# Side-chain replacements in a minibinder against a Chloroflexota antibiotic biosynthesis monooxygenase

The starting design was a 93-residue, three-helix minibinder that met its target, an antibiotic biosynthesis monooxygenase from Chloroflexota, mainly through helices 2 and 3. Every structure and outcome below was computed, and none was confirmed by experiment.

Target sequence: MIVVINRLHVAADYSSHLEQAFGNARRMDNVPGCLGFEFLRNEAGGEYLVVTRWSDREAYEAWRASDSFQQAHSRTDPDSPVKAELGLYDVLTHTPLVLSR

Starting design: MSEFERFLREAEELIKEMKELRKNIPLSEEEETFYKISLQFGKEELEEIKENPDSEDAFFKLKFLLNFLKIILKILKRIQRRQERERERERSQ

Predicted structure:
Amino acid sequence: MIVVINRLHVAADYSSHLEQAFGNARRMDNVPGCLGFEFLRNEAGGEYLVVTRWSDREAYEAWRASDSFQQAHSRTDPDSPVKAELGLYDVLTHTPLVLSR
Amino acid sequence: MSEFERFLREAEELIKEMKELRKNIPLSEEEETFYKISLQFGKEELEEIKENPDSEDAFFKLKFLLNFLKIILKILKRIQRRQERERERERSQ
């Protein structure tokens, strides 16, 4: 199982709208191998984490490649309205919580 | 055509516009991952609304979905405008 974390800083004029929109968005229920999604805000504000959980790396890579139209010359854009850092993590320990019904 | 049906069409058109815009602009690996996540959630939410059009909250969900899609489009268009300025500068040299 892997976790993919995209750490985001967005321009202030987009942050409240994105926060509201993602708060109402559905899970990725129909994506093969996707086990979960979380959208997190840093308590101080200004930073978000988009967290996805996958059965394996191949499932993530297949999903990422689906419907993708990439150009060969993507560059990091320092003036992008979305500043992002992507990380892939192996899950070393997992202790699920029991949720009440 | 009802207002609800008009908003459904608008959501579908915004998703099409997102995909078309993505074809025409390069994204970083991180930006692409964010775009893919955002597109997936937009598509899933639209499909749920279409499956449950009579639910008490369907219209509220649809208006939120429209706002979400418009925000993602604004981000993509801002990236596109900057890349067009960069290409114009390179052509002028």

On helix 2, binder Phe34, Ile37 and Phe41 lay on a hydrophobic surface around target Phe22, while binder Glu29 paired with target Arg64. Helix 3 ran past target Tyr14, His17 and Pro81. This design was the first baseline.

## Variant 1

Phe34Ile with Lys36Phe likely disfavored complex formation. Binder Phe34 had packed against target Leu8, Leu18, Phe22 and Val50, and binder Lys36 had hydrogen-bonded to target Trp63 and Ser66. No reliable pose emerged, so either the smaller hydrophobe or the missing amine could have been responsible.

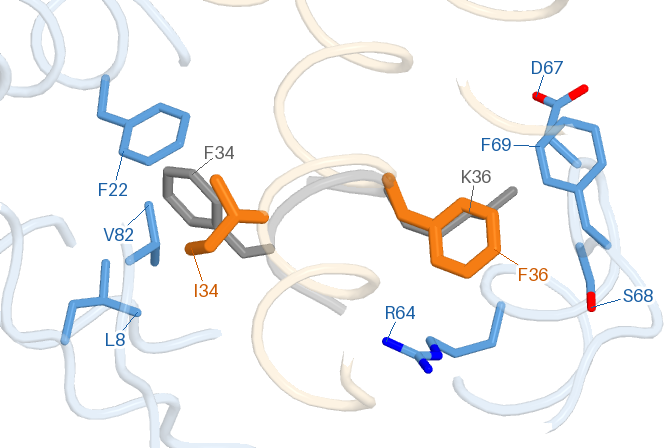
Lys36Phe and Phe34Ile near target Leu8, Phe22, Arg64 and Asp67, with old side chains gray, new ones orange and target residues blue. These views use one predicted model apiece and draw its polar contacts as dashes; the text counts only contacts that most of the models share.

## Variant 2

Glu29Asp, Glu44Lys and Glu45Arg were predicted to weaken binding. Binder Glu44 had hydrogen-bonded to target Asn30, whereas binder Glu45 had only grazed the target. The variant could not be placed confidently, but two new positive charges near target Arg26 and Arg27 may have been repelled.

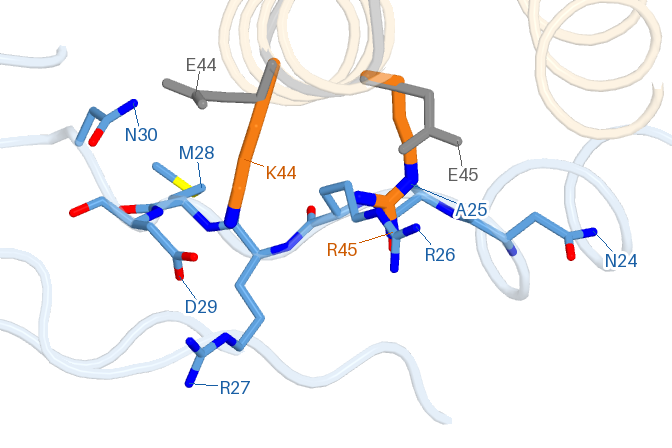
Glu45Arg and Glu44Lys laid onto the earlier pose, near target Arg26, Arg27 and Asn30.

## Variant 3

With Glu30Arg and Ile75Ser, the modelled association seemed to deteriorate. Binder Glu30 had rested on target strand residues Ala84 to Leu86, and binder Ile75 on target Tyr14, Pro81 and Val82. The pose was uncertain, leaving crowding by arginine and lost hydrophobic cover as possible causes.

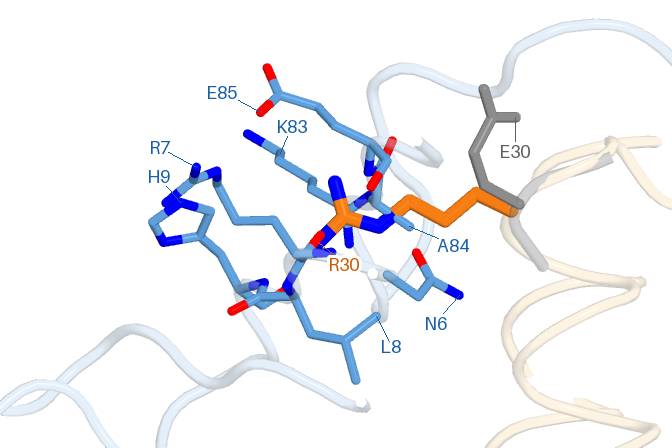
Glu30Arg laid onto the earlier pose, near target Asn6, Ala84 and Glu85.

## Variant 4

Ile37Phe with Arg82Glu likely disfavored complex formation. Binder Ile37 had sat among target Phe22, Phe37, Val50 and Trp63, and binder Arg82 had paired with target Asp77 and Asp79. No dependable pose resulted. The ring may have fitted poorly, or the aspartates may have repelled glutamate.

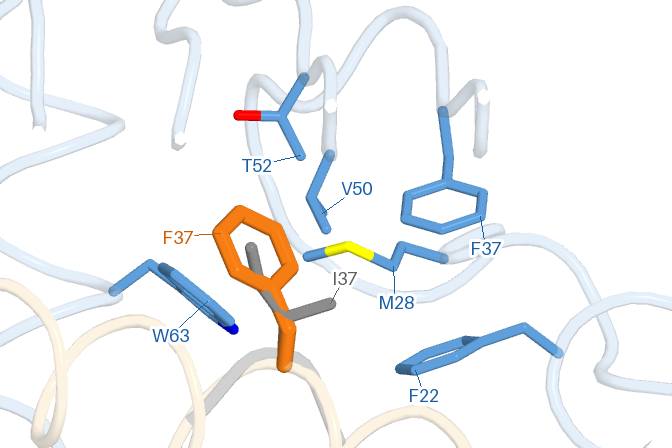
Ile37Phe laid onto the earlier pose, among target Phe22, Phe37, Val50 and Trp63.

## Variant 5

Glu29Asp and Glu30Asp left predicted binding about unchanged. Binder Asp29 lost the salt bridge to target Arg64, and binder Asp30 kept only its packing on target Ala84. New contacts, including binder Phe34 with target Val82, may have compensated. The baseline stayed.

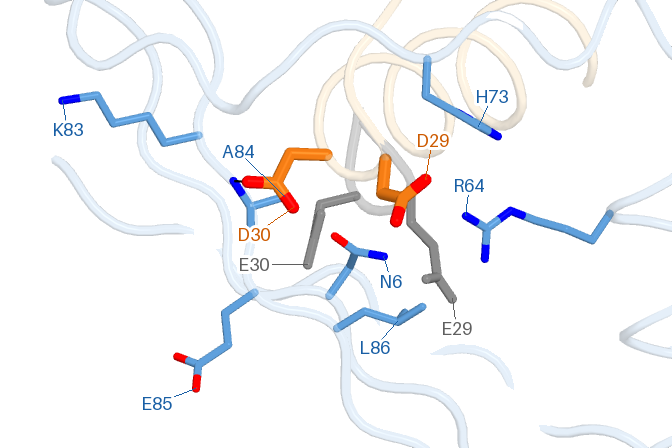
Glu30Asp and Glu29Asp near target Asn6, Arg64, Ala84 and Leu86.

## Variant 6

With Ile75Val and Arg82Glu, the computed association seemed to deteriorate. There was no trustworthy pose to inspect. Valine offered less surface to target Tyr14 and Pro81, and glutamate again put a negative charge by the target aspartates, so both were suspects.

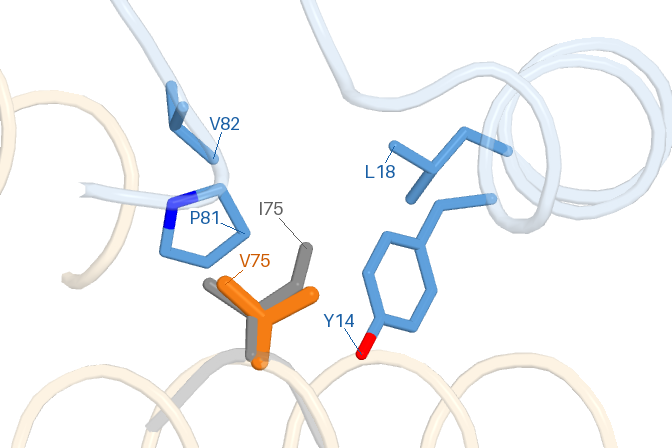
Ile75Val laid onto the earlier pose, near target Tyr14, Pro81 and Val82.

## Variant 7

Glu30Gly, Thr33Asp and Ile37Leu likely favored complex formation. Binder Gly30 gave up side-chain packing but kept the backbone hydrogen bond to target Asn6. Binder Asp33 preserved the hydrogen bond to target Tyr60, and binder Leu37 newly reached target Met28 and Thr52 while leaving Val50. A closer fit of helix 2 was plausible, though no replacement was isolated. This became the baseline.

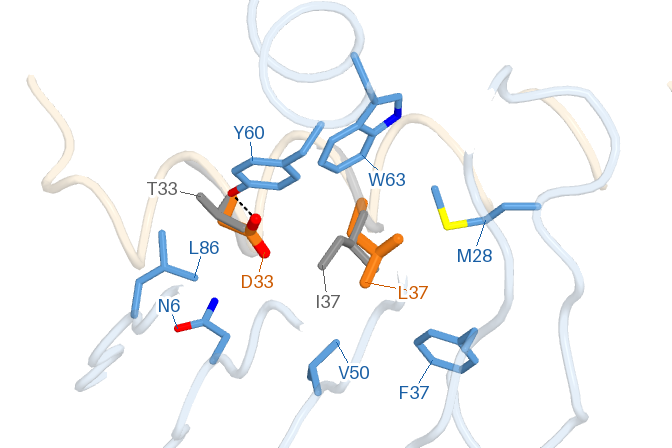
Ile37Leu and Thr33Asp near target Met28, Phe37, Tyr60 and Trp63.

## Variant 8

Leu37Met with Glu45Asp strengthened predicted binding. Binder Met37 traded target Phe37 and Thr52 for Val50, retaining Phe22, Met28 and Trp63. The salt bridge from binder position 45 moved from target Arg26 to Arg27. Methionine's flexibility or the repositioned charge may have helped, and both were carried forward.

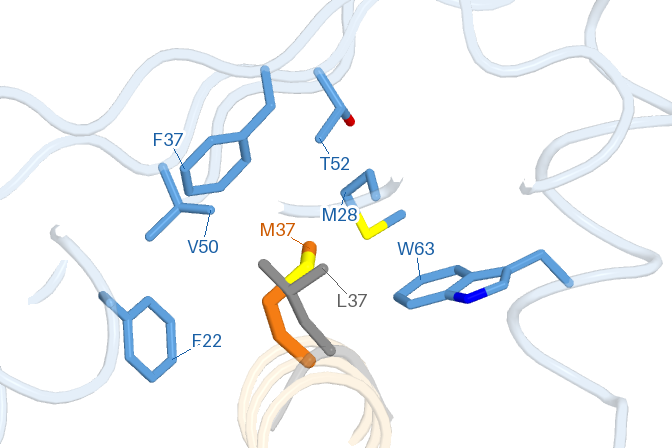
Leu37Met among target Phe22, Met28, Val50 and Trp63.

## Variant 9

With Phe34Asn and Gln40Ile, the modelled association seemed to deteriorate sharply. Binder Phe34 had covered target Leu8, Leu18, Phe22 and Val82, whereas asparagine reached only Leu8. Binder Ile40 packed on target Trp63 but could not keep glutamine's hydrogen bond. Leaving a small polar group in the hydrophobic pocket was probably costly, though both changes may have contributed.

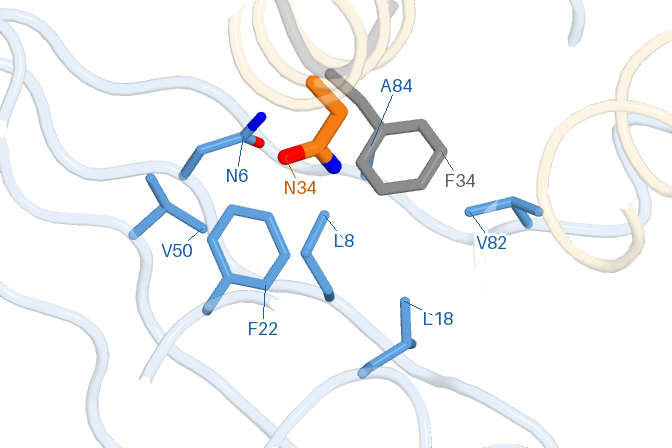
Phe34Asn near target Leu8, Leu18, Phe22 and Val82.

## Variant 10

Gly30Asp, Ile75Val and Arg78His likely disfavored complex formation. Binder Asp30 added contacts along target Ala84 to Leu86. However, binder Val75 lost target Tyr14, and binder His78 hydrogen-bonded to target Asp77 where arginine had bonded to Tyr14. Releasing that tyrosine may have outweighed the gains.

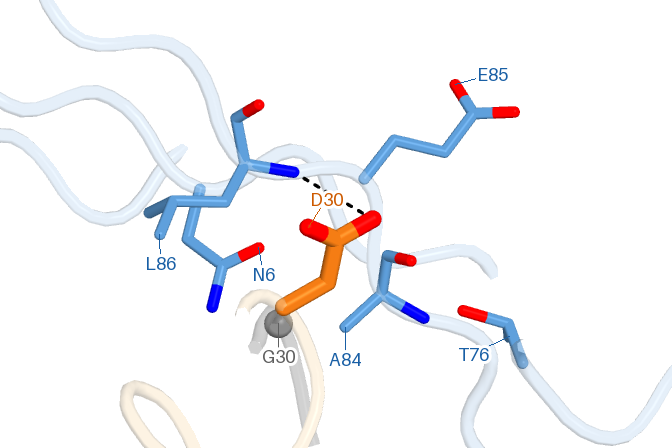
Gly30Asp near target Asn6, Ala84, Glu85 and Leu86.

## Variant 11

Glu32Phe, Phe64Arg and Ile71Leu were predicted to strengthen binding. Binder Phe32 kept the contact with target Arg64 and added Gln70. Binder Arg64 still lay on target Gln20, and binder Leu71 on target Tyr14 and His17. The ring's broader surface offered one explanation, but credit could not be divided. All three entered the baseline.

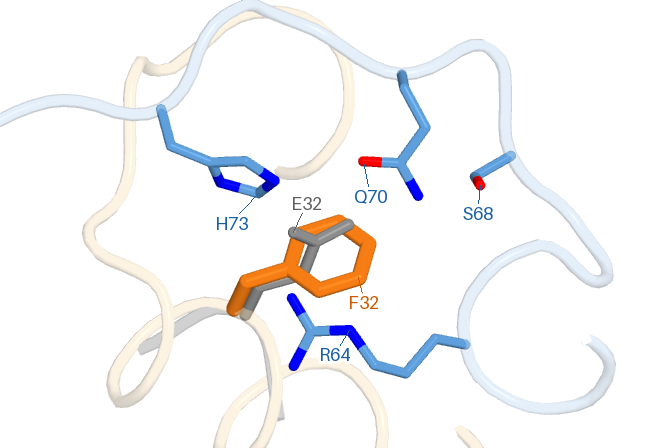
Glu32Phe near target Arg64, Ser68 and Gln70.

## Variant 12

With Phe32Asn, Met37Tyr and Arg82Lys, the computed association seemed to deteriorate greatly. Binder Asn32 hardly reached the target, and binder Lys82 lost the salt bridge to target Asp77. Binder Tyr37 kept methionine's partners and added target Asn6, but its bulk may have displaced helix 2, since binder Phe41 and Glu44 lost their contacts with target Arg27.

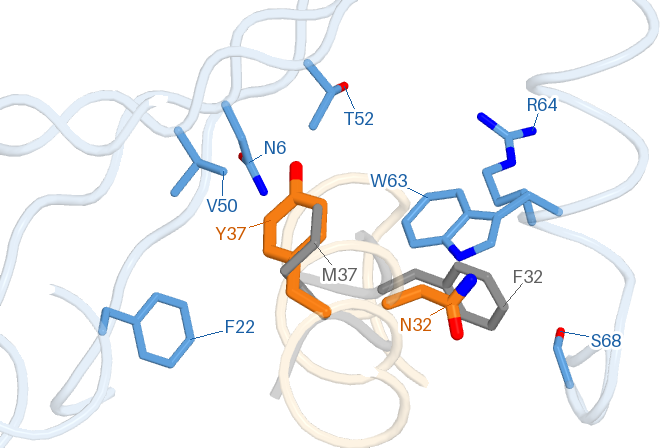
Met37Tyr and Phe32Asn near target Asn6, Phe22, Trp63 and Arg64.

## Variant 13

Pro26Arg with Arg82Gln likely favored complex formation. In the binder's loop, Arg26 packed against target His73, where proline had only skimmed the surface. Binder Gln82 surrendered the salt bridge to target Asp77, while binder Arg22 gained one to target Asp67. Better seating of the loop may have outweighed the loss. The pair was kept.

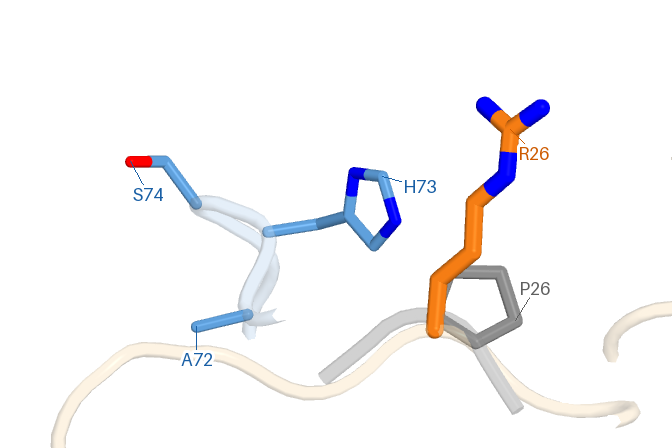
Pro26Arg near target Ala72, His73 and Ser74.

## Variant 14

Glu31Ile and Glu88Ala left predicted binding essentially unchanged. Binder Ile31 packed on target Val82, Lys83 and Ala84, where glutamate had made little contact, and binder position 88 remained uninvolved. Lost salt bridges to target Asp67, Arg75 and Asp77 perhaps cancelled the gain. Neither replacement was kept.

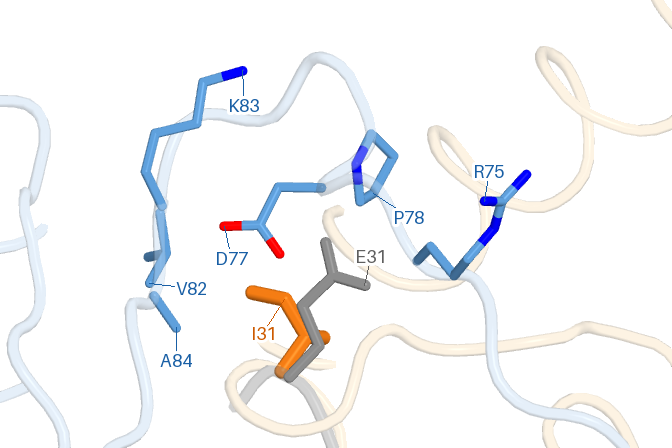
Glu31Ile near target Val82, Lys83 and Ala84.

## Variant 15

With Glu29Asp and Arg78His, the modelled association seemed to hold. Binder Asp29 kept the salt bridge to target Arg64 and added a hydrogen bond to target Gln71. Binder His78 exchanged salt bridges with target Asp77 and Asp79 for a hydrogen bond to Asp77. These effects may have balanced, and the baseline stayed.

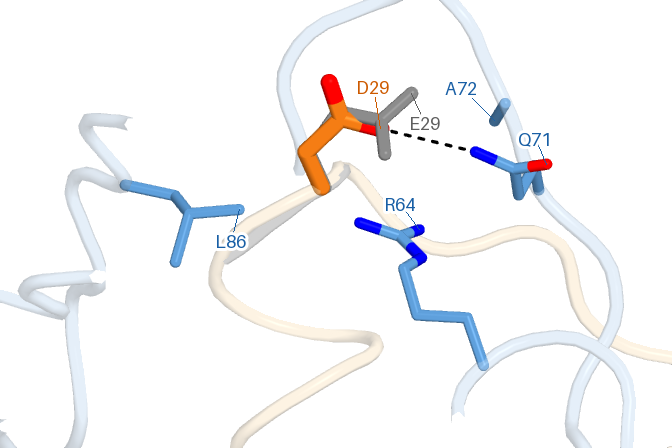
Glu29Asp near target Arg64, Gln71 and Leu86.

## Variant 16

Lys36Met, Met37Glu and Gln82Met likely disfavored complex formation. Binder Met36 retained packing but lost lysine's hydrogen bonds to target Trp63 and Ser66 and its salt bridge to Asp67. Binder Glu37 put a charge among target Phe22, Val50 and Trp63. Either cost may have exceeded the benefit of binder Met82 packing on target Asp77 and Ser80.

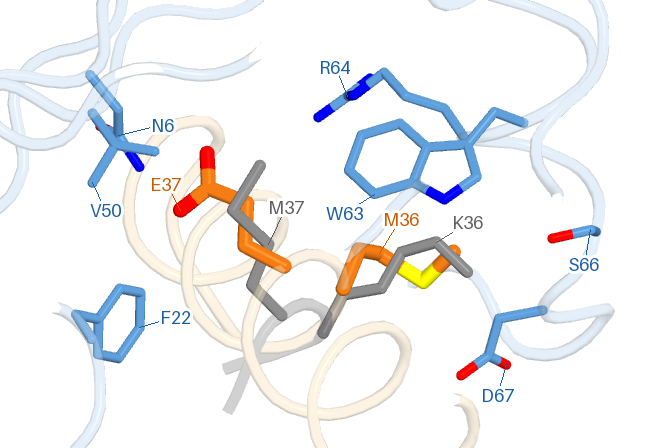
Lys36Met and Met37Glu near target Phe22, Trp63, Ser66 and Asp67.

## Variant 17

Glu29Asp, Asn67Pro and Arg89Glu left predicted binding about the same. Binder Asp29 again engaged target Arg64 and Gln71. Binder position 67 still only brushed target His17, and binder position 89 had no lasting contact. Their distance from the core may explain the tolerance. None was kept.

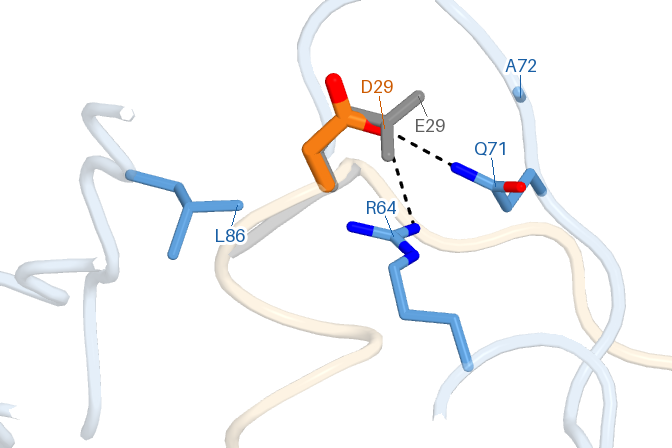
Glu29Asp beside target Arg64, Gln71, Ala72 and Leu86.

## The resulting design

Variant 13 was the best overall, with a confidently modelled interface and far better predicted binding than the start. It carried Pro26Arg, Glu30Gly, Glu32Phe, Thr33Asp, Ile37Met, Glu45Asp, Phe64Arg, Ile71Leu and Arg82Gln.

Final design: MSEFERFLREAEELIKEMKELRKNIRLSEGEFDFYKMSLQFGKEDLEEIKENPDSEDAFFKLKRLLNFLKLILKILKRIQRQQERERERERSQ

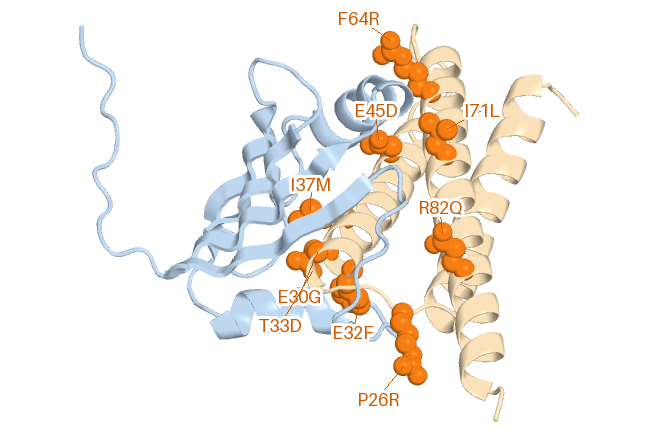
The final complex, with the target pale blue, the binder pale orange and side chains that differ from the start as orange spheres.

## What the target wants

Because replacements always came in groups, these preferences are inferences. The predictions favored a hydrophobic core on binder helix 2, centered on target Phe22: phenylalanine at 34, a flexible nonpolar chain such as methionine at 37, and Phe41, which was never varied.

Around that core, they favored binder Gly30 against the target's sheet, Phe32 over target Arg64, and Lys36 bonding to target Trp63, Ser66 and Asp67. Acids suited binder positions 29 and 33 near target Arg64, and 44 and 45 near target Arg27. Binder Arg26 rested on target His73, while binder Leu71 and Ile75 covered target Tyr14. The salt bridge from binder position 82 appeared dispensable.

The binder changes to avoid, each seen only in variants predicted to bind worse, were smaller residues at 34 or 75, aromatic or acidic ones at 37, nonpolar ones at 36, positive charge at 30, 44 or 45, and glutamate at 82.